The site on this helix-turn-helix transcriptional regulator from Nitrobacteraceae poses a mixed chemical problem. Alanines and aromatic rings lie among lysine, arginine and glutamate side chains, so an antibody Fv has to cover nonpolar surface while accommodating the charges around it. All structures and binding effects here are a model's presumably reasonable guesses, not measurements.

Target: METLDSPESVRAAFSGPMVKTGRPTARPQRVEAIPGQTGRLKALRAAYGYTEAAAFARFLDIPVQTYNPFENGARLSLPVALQIVRRIPGMTLDYLYFGKPDGLPLDVARRLGLLDPPGKRSS

Starting Fv: VH: EVKLLESGPGLVAPSESLSITCTISGFSLRWDAVSWIRQPPGKGLEWLGVILPDGFTDFNSLFKSRLSITRDNSKSQVFLEMDSLQTDDTAMYYCAKMVLIGDSDYWGQGTSVTVSS VL: EIVMTQSPKFMSTSIGDRVNITCKATQNVDDFVTWYQQKPGQSPQALIFLASRRYTGVPARFTGSGSGTDFTLTINNVKSEDLADYFCLQQYSDPHTFGSGTKLEIK

The two are predicted to dock like this:
């Protein structure tokens, strides 16, 4: 499935945050196709106990060589995103692609470190 | 509320086997890994191994030949077995729900194992 | 296996001081580092996950920084209850490995 090519999508693909802090820095890394995607995937698998990509790929029933590129900057494919959603109850495409937690069940959001501690919320 | 509690033999003779049970509550073994860690007296922490939510295990290579980790999901229990204990296996043994990210790590209180002739 | 070289091994400090404890990994671990505090006679307690994020209930004077191979736990405004051993842990690859620990004593 192809995404529409839009000005916002193009800016996101080519723009990384460049913050001048007064430190001399190099920019050695490639721009991620989807900002924050690799960090979210690594955090997601670790939140369910899969600290290595190969273990998570096994859980997803996907060859690790098919999965690994998505943790290394390649755009997460819709088939793999849907498999993640299928295998992790309550996971959403909004979280995977955009980091938006709004549709996540509270337990899933808490696992991912996206909520305040249990004692802070009035219920 | 997440809780883990280790139960072990206390004293083990050299060359014998160790069996420790970790009883859990407040989470499901289907969705959380359980790790085993030990701490020799006055020393640092040693990661021993893990049982993953899908039931696969992985072990520290230094201990792999002597370790077994199994579980019973219906009893909410994880089991550590270690063979051929020697005096340098004397340690506090912990089970833990260790997360890279999430709401918190949870550790049992530990169970002391002494290997003595 | 990834070795976590932790320093210092021992530190004696005064209440109100700022303390830095470092861990160096022998290879890249991204930000998959957890910092633990172990008070005398207790199980380890997690302070910081993903190198820089505090667990719930951890006082703001504990901060973590770093990525890749170099990591620092900073304790600002040290208090008497901070008397403990401190450990880093990498969870990037199996086997997970702890640093050797830092004993913090209060003068």
């Amino acid at each position: 499935m192809e995404t529409l090519d839009s000005p916002e999508s193009v800016r996101a693909a080519f723009s990384g945050p460049m913050v001048k802090t007064g430190r001399p820095t190099a920019r050695p890394q490639r721009v991620e196709a989807i900002p924050g995607q690799t960090g979210r995937l690594k955090a997601l698998r670790a939140a369910y106990g899969y600290t290595e990509a190969a273990a998570f790929a096994r859980f997803l029933d996907i060859p690790v060589q098919t999965y690994n590129p998505f943790e290394n900057g390649a755009r997460l494919s819709l088939p793999v995103a849907l498999q993640i959603v299928r295998r992790i109850p309550g996971m959403t495409l909004d979280y995977l692609y955009f980091g938006k937690p709004d549709g996540l069940p509270l337990d899933v959001a808490r696992r991912l470190g996206l909520l305040d501690p249990p004692g802070k919320r009035s219920s | 509320e997440v809780k883990l509690l280790e139960s072990g033999p206390g004293l083990v003779a050299p060359s014998e086997s160790l069996s420790i049970t970790c009883t859990i509550s407040g989470f499901s073994l289907r969705w959380d890994a359980v790790s085993w860690i030990r701490q020799p007296p006055g020393k640092g922490l040693e990661w021993l191994g893990v049982i993953l939510p899908d039931g696969f295990t992985d072990f520290n290579s230094l201990f792999k030949s002597r370790l077994s980790i199994t579980r019973d999901n219906s009893k909410s229990q994880v089991f550590l077995e270690m063979d051929s204990l020697q005096t340098d296996d004397t340690a506090m043994y912990y089970c833990a729900k260790m997360v890279l990210i999430g709401d918190s790590d949870y550790w049992g209180q530990g169970t002391s194992v002494t290997v003595s002739s | 296996e990834i070795v976590m070289t932790q320093s210092p091994k021992f530190m004696s400090t005064s209440i109100g001081d700022r303390v830095n404890i470092t861990c160096k990994a022998t290879q890249n671990v991204d930000d998959f580092v957890t910092w633990y505090q172990q008070k005398p006679g207790q199980s380890p307690q997690a302070l910081i996950f993903l190198a820089s994020r505090r667990y719930t209930g951890v006082p703001a004077r504990f901060t973590g920084s770093g990525s890749g191979t170099d990591f620092t736990l900073t304790i600002n405004n040290v208090k008497s209850e901070d008397l403990a051993d401190y450990f880093c842990l990498q969870q990037y690859s199996d086997p997970h490995t702890f640093g050797s620990g830092t004993k913090l004593e209060i003068k």

Numbering runs sequentially along each chain. Each design is made from, and compared with, the best so far, the incumbent.

## Design 1: four positions

Heavy L to I at position 100 comes with light L to F at 50, Y to N at 92 and D to S at 94. Heavy L100 rests on target A46, light L50 has no steady contact, Y92 grazes target T51 and E52, and D94 hydrogen-bonds to E52 through the backbone.

Together they make a better predicted binder, and all four carry forward. I100 reaches T51 as well as A46, while S94 keeps the hydrogen bond without placing a carboxylate beside E52. Relieving that repulsion plausibly helps, but no mutation is isolated.

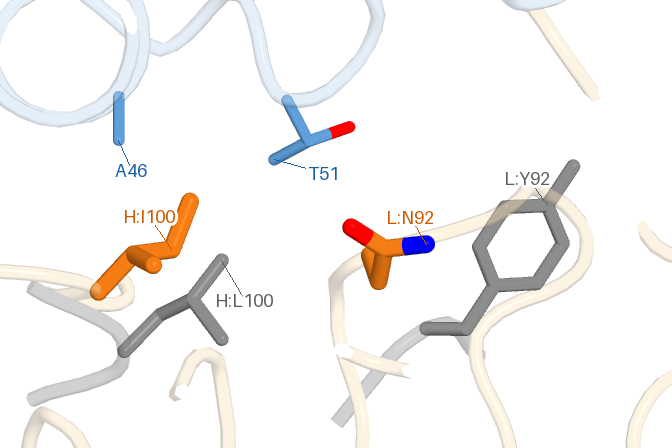
Heavy L to I at 100 and light Y to N at 92 with target A46 and T51; in close-ups, old side chains are gray, new ones orange and target residues blue. Here and below, any dashes link polar atoms that lie close in one sampled model; some don't hold up in repeat predictions, and the text doesn't count them.

## Design 2: light 55

The mutation is light Y to E at position 55, where the tyrosine has no steady target contact.

Predicted affinity improves, and this becomes the incumbent. E55 makes no steady contact either, but the pose shifts and heavy G102 gains a backbone-to-backbone hydrogen bond with target R111. The benefit may be indirect, perhaps helped by negative charge near the target's basic tail.

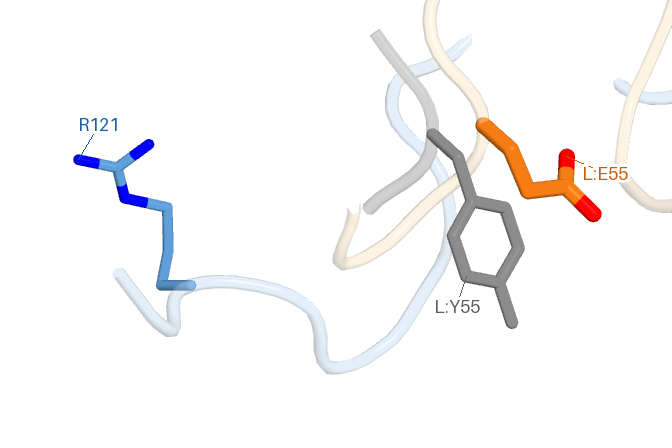
Light Y to E at 55 with target R121.

## Design 3: heavy 53 and 101

Heavy P to S at position 53 is paired with heavy I to N at 101. The proline lies against target Y50, the isoleucine against A43, A46 and A47.

The modeled complex is greatly destabilized, and no reliable pose emerges. Both mutations put polar groups against largely nonpolar surface, so either could be responsible.

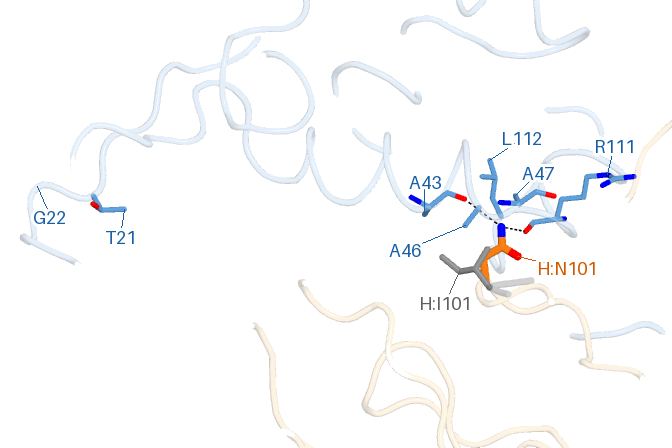
Heavy I to N at 101 with target A43, A46, A47 and L112.

## Design 4: heavy 53 and light 50

Heavy P to D at position 53 replaces the ring against target Y50, and light F to L at 50 reverts a residue without steady contact.

The pair makes a far worse predicted binder, which the model cannot place confidently. I suspect the aspartate, which trades nonpolar packing for a charge, though the two are not separated here.

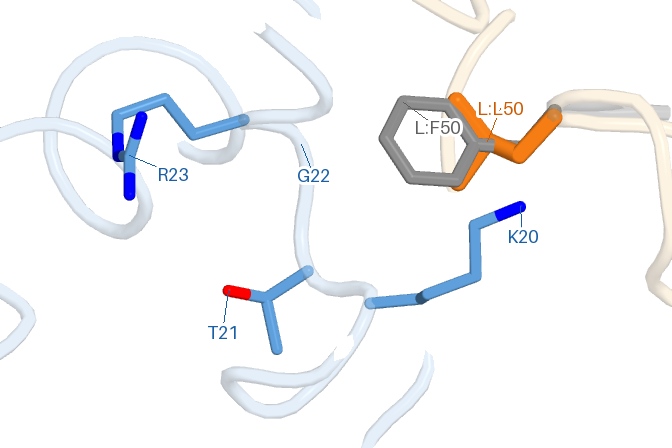
Light F to L at 50, laid onto the earlier pose, with target K20, T21, G22 and R23.

## Design 5: heavy 52

Heavy L to V at position 52 shortens another side chain that meets target Y50.

Predicted affinity falls far below the incumbent's. Valine still reaches Y50, but the pose shifts. Light S94 and H96 gain packing on target E52 and T51, while heavy I101 leaves A46 and heavy G102 loses its bond to R111. Leucine's length seems to set how the whole Fv sits.

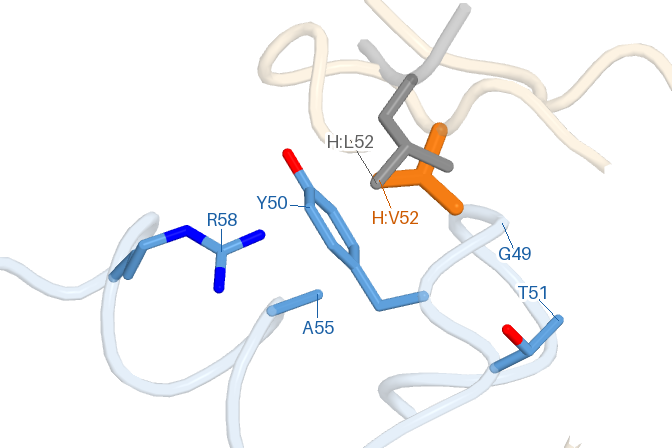
Heavy L to V at 52 with target Y50, T51 and R58.

## Design 6: light 30 and 31

Light D to A at position 30 accompanies light D to G at 31. D30 forms a salt bridge with target K42; D31 has no steady partner.

In the model, the complex is strongly destabilized. The pose moves and neither new residue holds a contact. The lost bridge is the obvious suspect, though glycine may also loosen the loop.

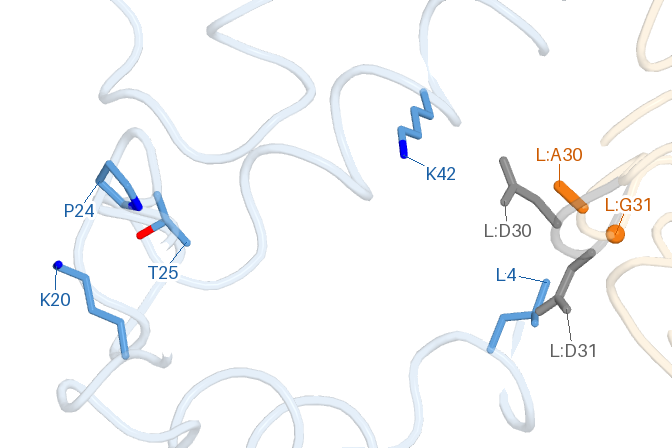
Light D to A at 30 and D to G at 31 with target K20, P24 and K42.

## Design 7: heavy 31 and light 50

Heavy W to Y at position 31 joins light F to Y at 50. The tryptophan covers target Y48, F59 and P89 and makes a backbone hydrogen bond to R111; light F50 has no steady contact.

This makes for a much weaker predicted binder. Y31 keeps the other contacts but loses F59, and heavy P53 picks up Y48 in a shifted pose. The smaller ring probably fills this patch less well, though the light mutation, still without contact, could contribute.

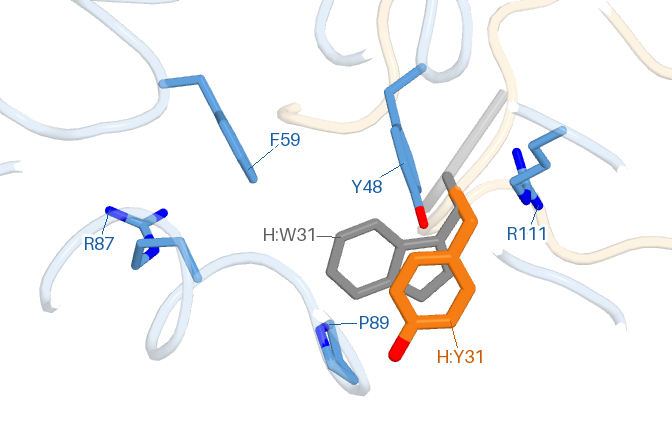
Heavy W to Y at 31 with target Y48, F59, P89 and R111.

## Design 8: light 56

Light T to A at position 56 trims a side chain resting on target K120.

Predicted affinity is about level with the incumbent's, so the threonine stays. Alanine loses the contact, suggesting that this touch on the target's tail is worth little.

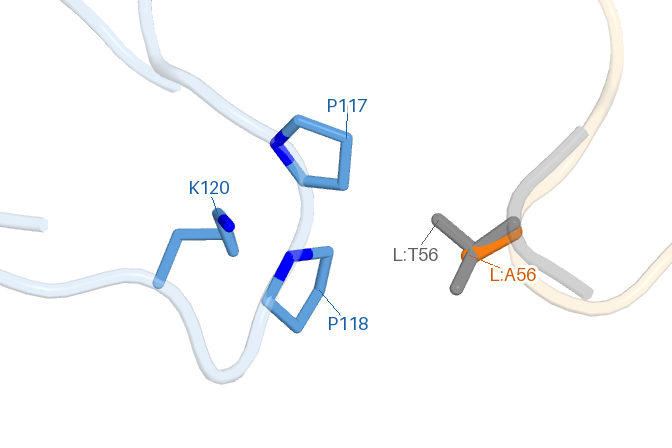
Light T to A at 56 with target P117, P118 and K120.

## Design 9: both chains

Heavy D to Y at position 32 and I to D at 101 come with light S to E at 52 and T to I at 56. Heavy D32 salt-bridges target R111, I101 covers the alanines, light S52 has no steady contact, and T56 meets K120.

The modeled complex is severely destabilized, with no dependable pose. Removing a salt bridge and pushing a carboxylate against alanines are both plausible causes.

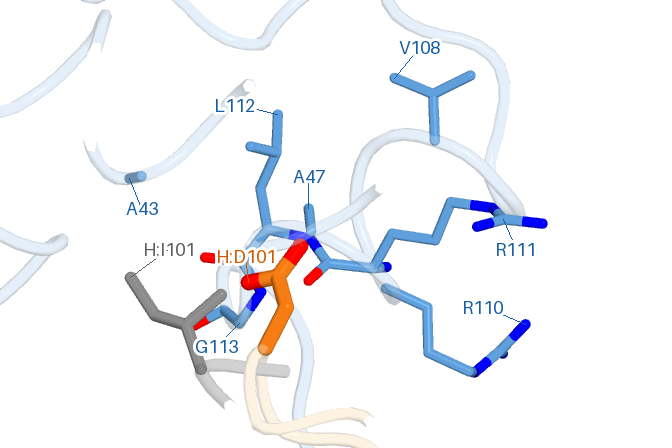
Heavy I to D at 101, laid onto the earlier pose, with target A43, A47, R111 and L112.

## Design 10: heavy 53

Heavy P to A at position 53 changes the residue against target Y50, this time alone.

The result is a far worse predicted binder. The pose shifts and alanine only brushes Y48 and Y50. Proline likely supplies both packing and a fixed loop shape, which would also fit the serine and aspartate designs.

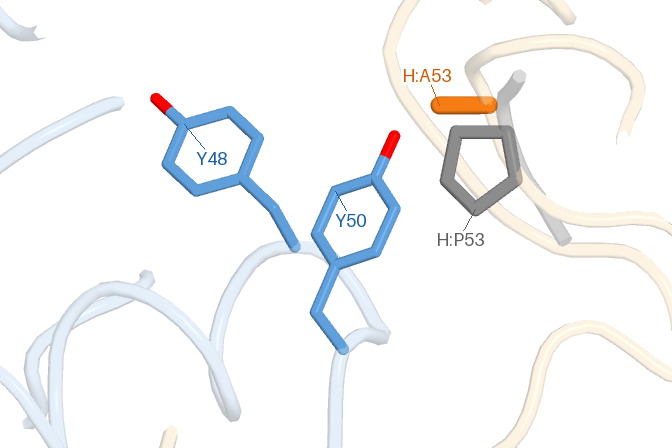
Heavy P to A at 53 with target Y48 and Y50.

## Design 11: light 30

Light D to Y at position 30 replaces the salt-bridge partner of target K42.

Predicted affinity declines. Tyrosine only skims K42 in a shifted pose. As with alanine in design 6, the charge pairing is gone, and an aromatic ring apparently cannot make up for it.

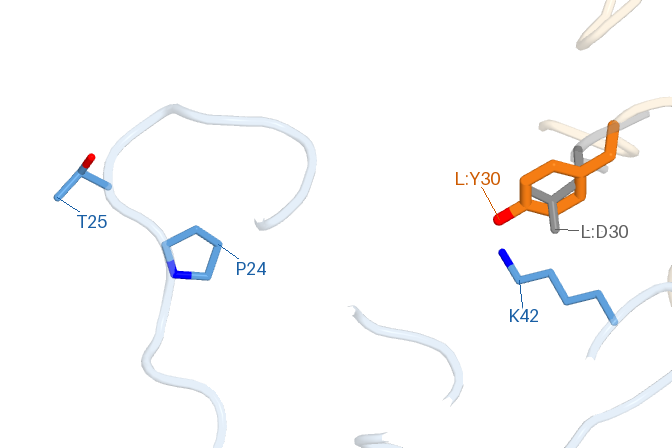
Light D to Y at 30 with target P24, T25 and K42.

## Design 12: heavy 52 and the light loops

Heavy L to Y at position 52 comes with light D to I at 31, F to L at 50 and N to Y at 92. L52 sits on target Y50, N92 grazes T51 and E52, and the others lack steady contacts.

The modeled complex is greatly weakened and its pose is uncertain. Tyrosine may be too bulky at heavy 52, where valine seemed too short, but the other mutations cloud that reading.

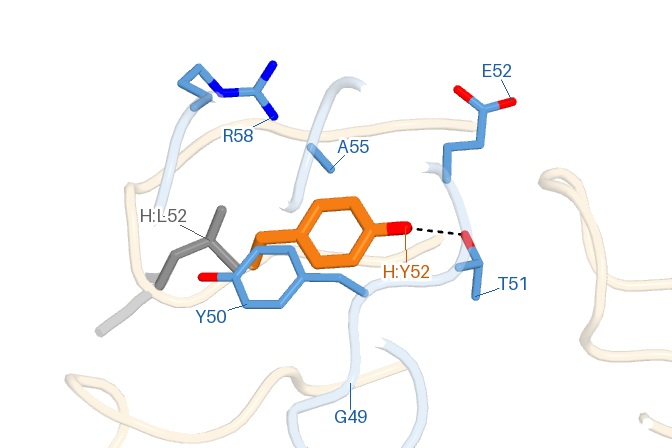
Heavy L to Y at 52 with target Y50, T51, E52 and R58.

## Design 13: light 32

Light F to R at position 32 replaces a ring lying on target A46.

This gives a better predicted binder and a new incumbent. The pose shifts, with arginine lightly touching K42, A43 and A46. These contacts hardly explain the gain, although a long, flexible hydrogen-bond donor may suit this edge of the helix.

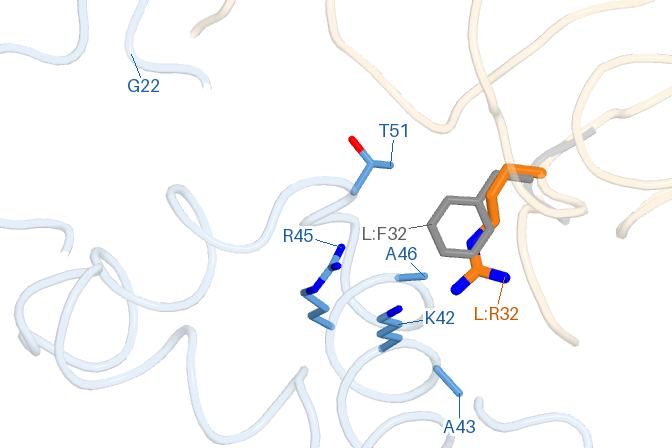
Light F to R at 32 with target K42, A43, R45 and A46.

## Design 14: heavy 104

The mutation is heavy S to R at position 104, which has no steady target contact.

Predicted affinity drops sharply. Arginine finds no partner either, so the contacts offer no explanation; it might disturb the CDR-H3 loop.

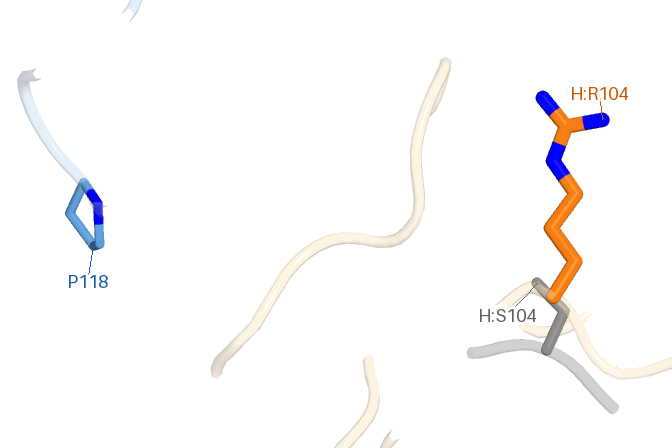
Heavy S to R at 104 with target P118.

## Design 15: heavy 54

Heavy D to E at position 54 lengthens a residue that packs against target Y50, makes a backbone hydrogen bond to it and salt-bridges R58.

Modeling shows a strongly destabilized complex with no trustworthy pose. Since charge is conserved, the aspartate's exact reach probably matters.

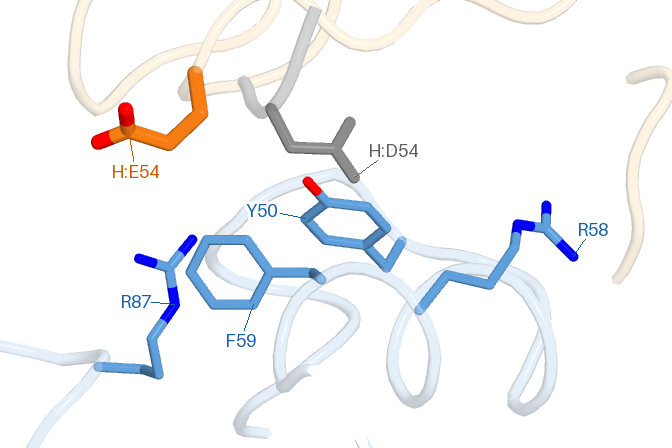
Heavy D to E at 54 with target Y50, R58, F59 and R87.

## Design 16: heavy 101 and the light loops

Heavy I to T at position 101 joins light R to A at 54, N to I at 92 and S to R at 93. I101 now contacts target A43, A46 and L112. Light R54 is near the like-charged K120, N92 grazes T51 and E52, and S93 grazes E52.

The combination is predicted to bind far worse, without a convincing pose. A polar residue at 101 again accompanies a large loss, though never in isolation.

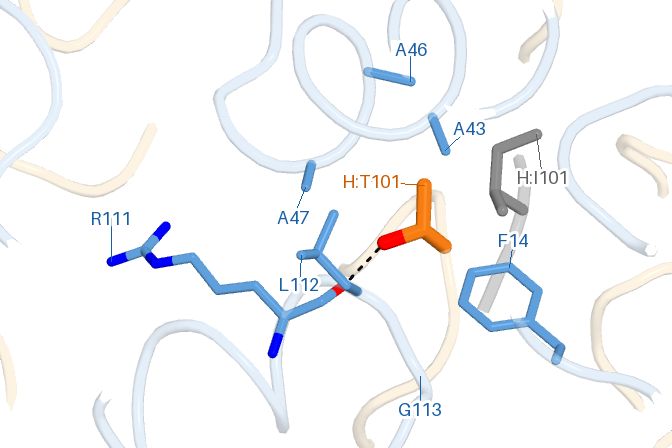
Heavy I to T at 101 with target A43, A46, A47 and L112.

## Design 17: heavy 101 and light 50

Heavy I to V at position 101 shortens the residue against target A43, A46 and L112, while light F to L at 50 changes one without steady contact.

Predicted affinity rises, and both mutations are kept. V101 settles on A46 and A47; L50 still has no steady partner. Valine is shaped like threonine but nonpolar, consistent with this patch preferring hydrocarbon, though credit cannot be divided. Leucine's presence here also suggests it was not the main problem in designs 4 and 12.

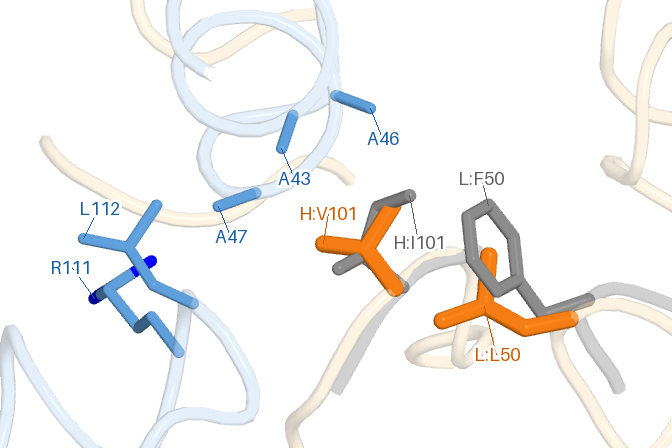
Heavy I to V at 101 and light F to L at 50 with target A43, A46, A47 and L112.

## What the target wants

Design 17 is the overall best, predicted to bind far better than the start, with a confidently modeled interface. It carries heavy I100 and V101 and light R32, E55, N92 and S94.

Final Fv: VH: EVKLLESGPGLVAPSESLSITCTISGFSLRWDAVSWIRQPPGKGLEWLGVILPDGFTDFNSLFKSRLSITRDNSKSQVFLEMDSLQTDDTAMYYCAKMVIVGDSDYWGQGTSVTVSS VL: EIVMTQSPKFMSTSIGDRVNITCKATQNVDDRVTWYQQKPGQSPQALIFLASRRETGVPARFTGSGSGTDFTLTINNVKSEDLADYFCLQQNSSPHTFGSGTKLEIK

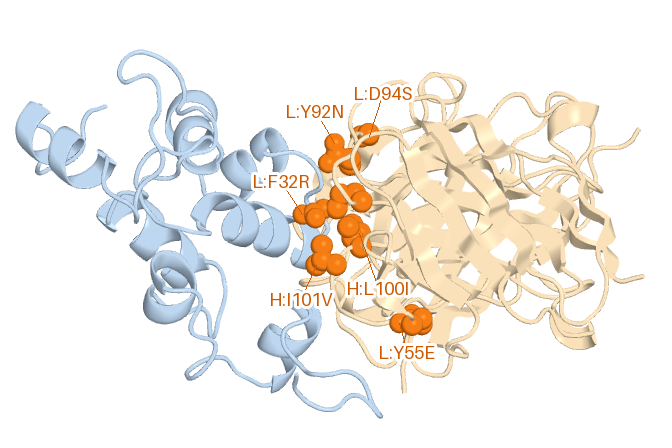
The final complex, target pale blue and binder pale orange, with side chains that differ from the start as orange spheres.

The predictions favor a closely fitted heavy-chain core. Target Y50 wants leucine at heavy 52, proline at 53 and aspartate at 54, which also pairs with target R58 beside heavy F56. A large aromatic at heavy 31 suits target Y48, F59 and P89, while heavy D32 answers R111. The target's A46 and A47 appear to prefer branched nonpolar residues at heavy 100 and 101.

On the light chain, the modeled preferences are polar. R32 hydrogen-bonds to the backbone of target K42, H96 bonds to T51, and neutral S94 faces E52. E55 is favored without steady contact, as is D30, although its salt bridge is not among the final contacts.

The predictions argue against resizing the residues around target Y50, even conservatively, and against arginine at heavy 104. Less directly, they warn against polar side chains at heavy 101, a smaller ring at heavy 31, and removing the acids that face the target's basic residues.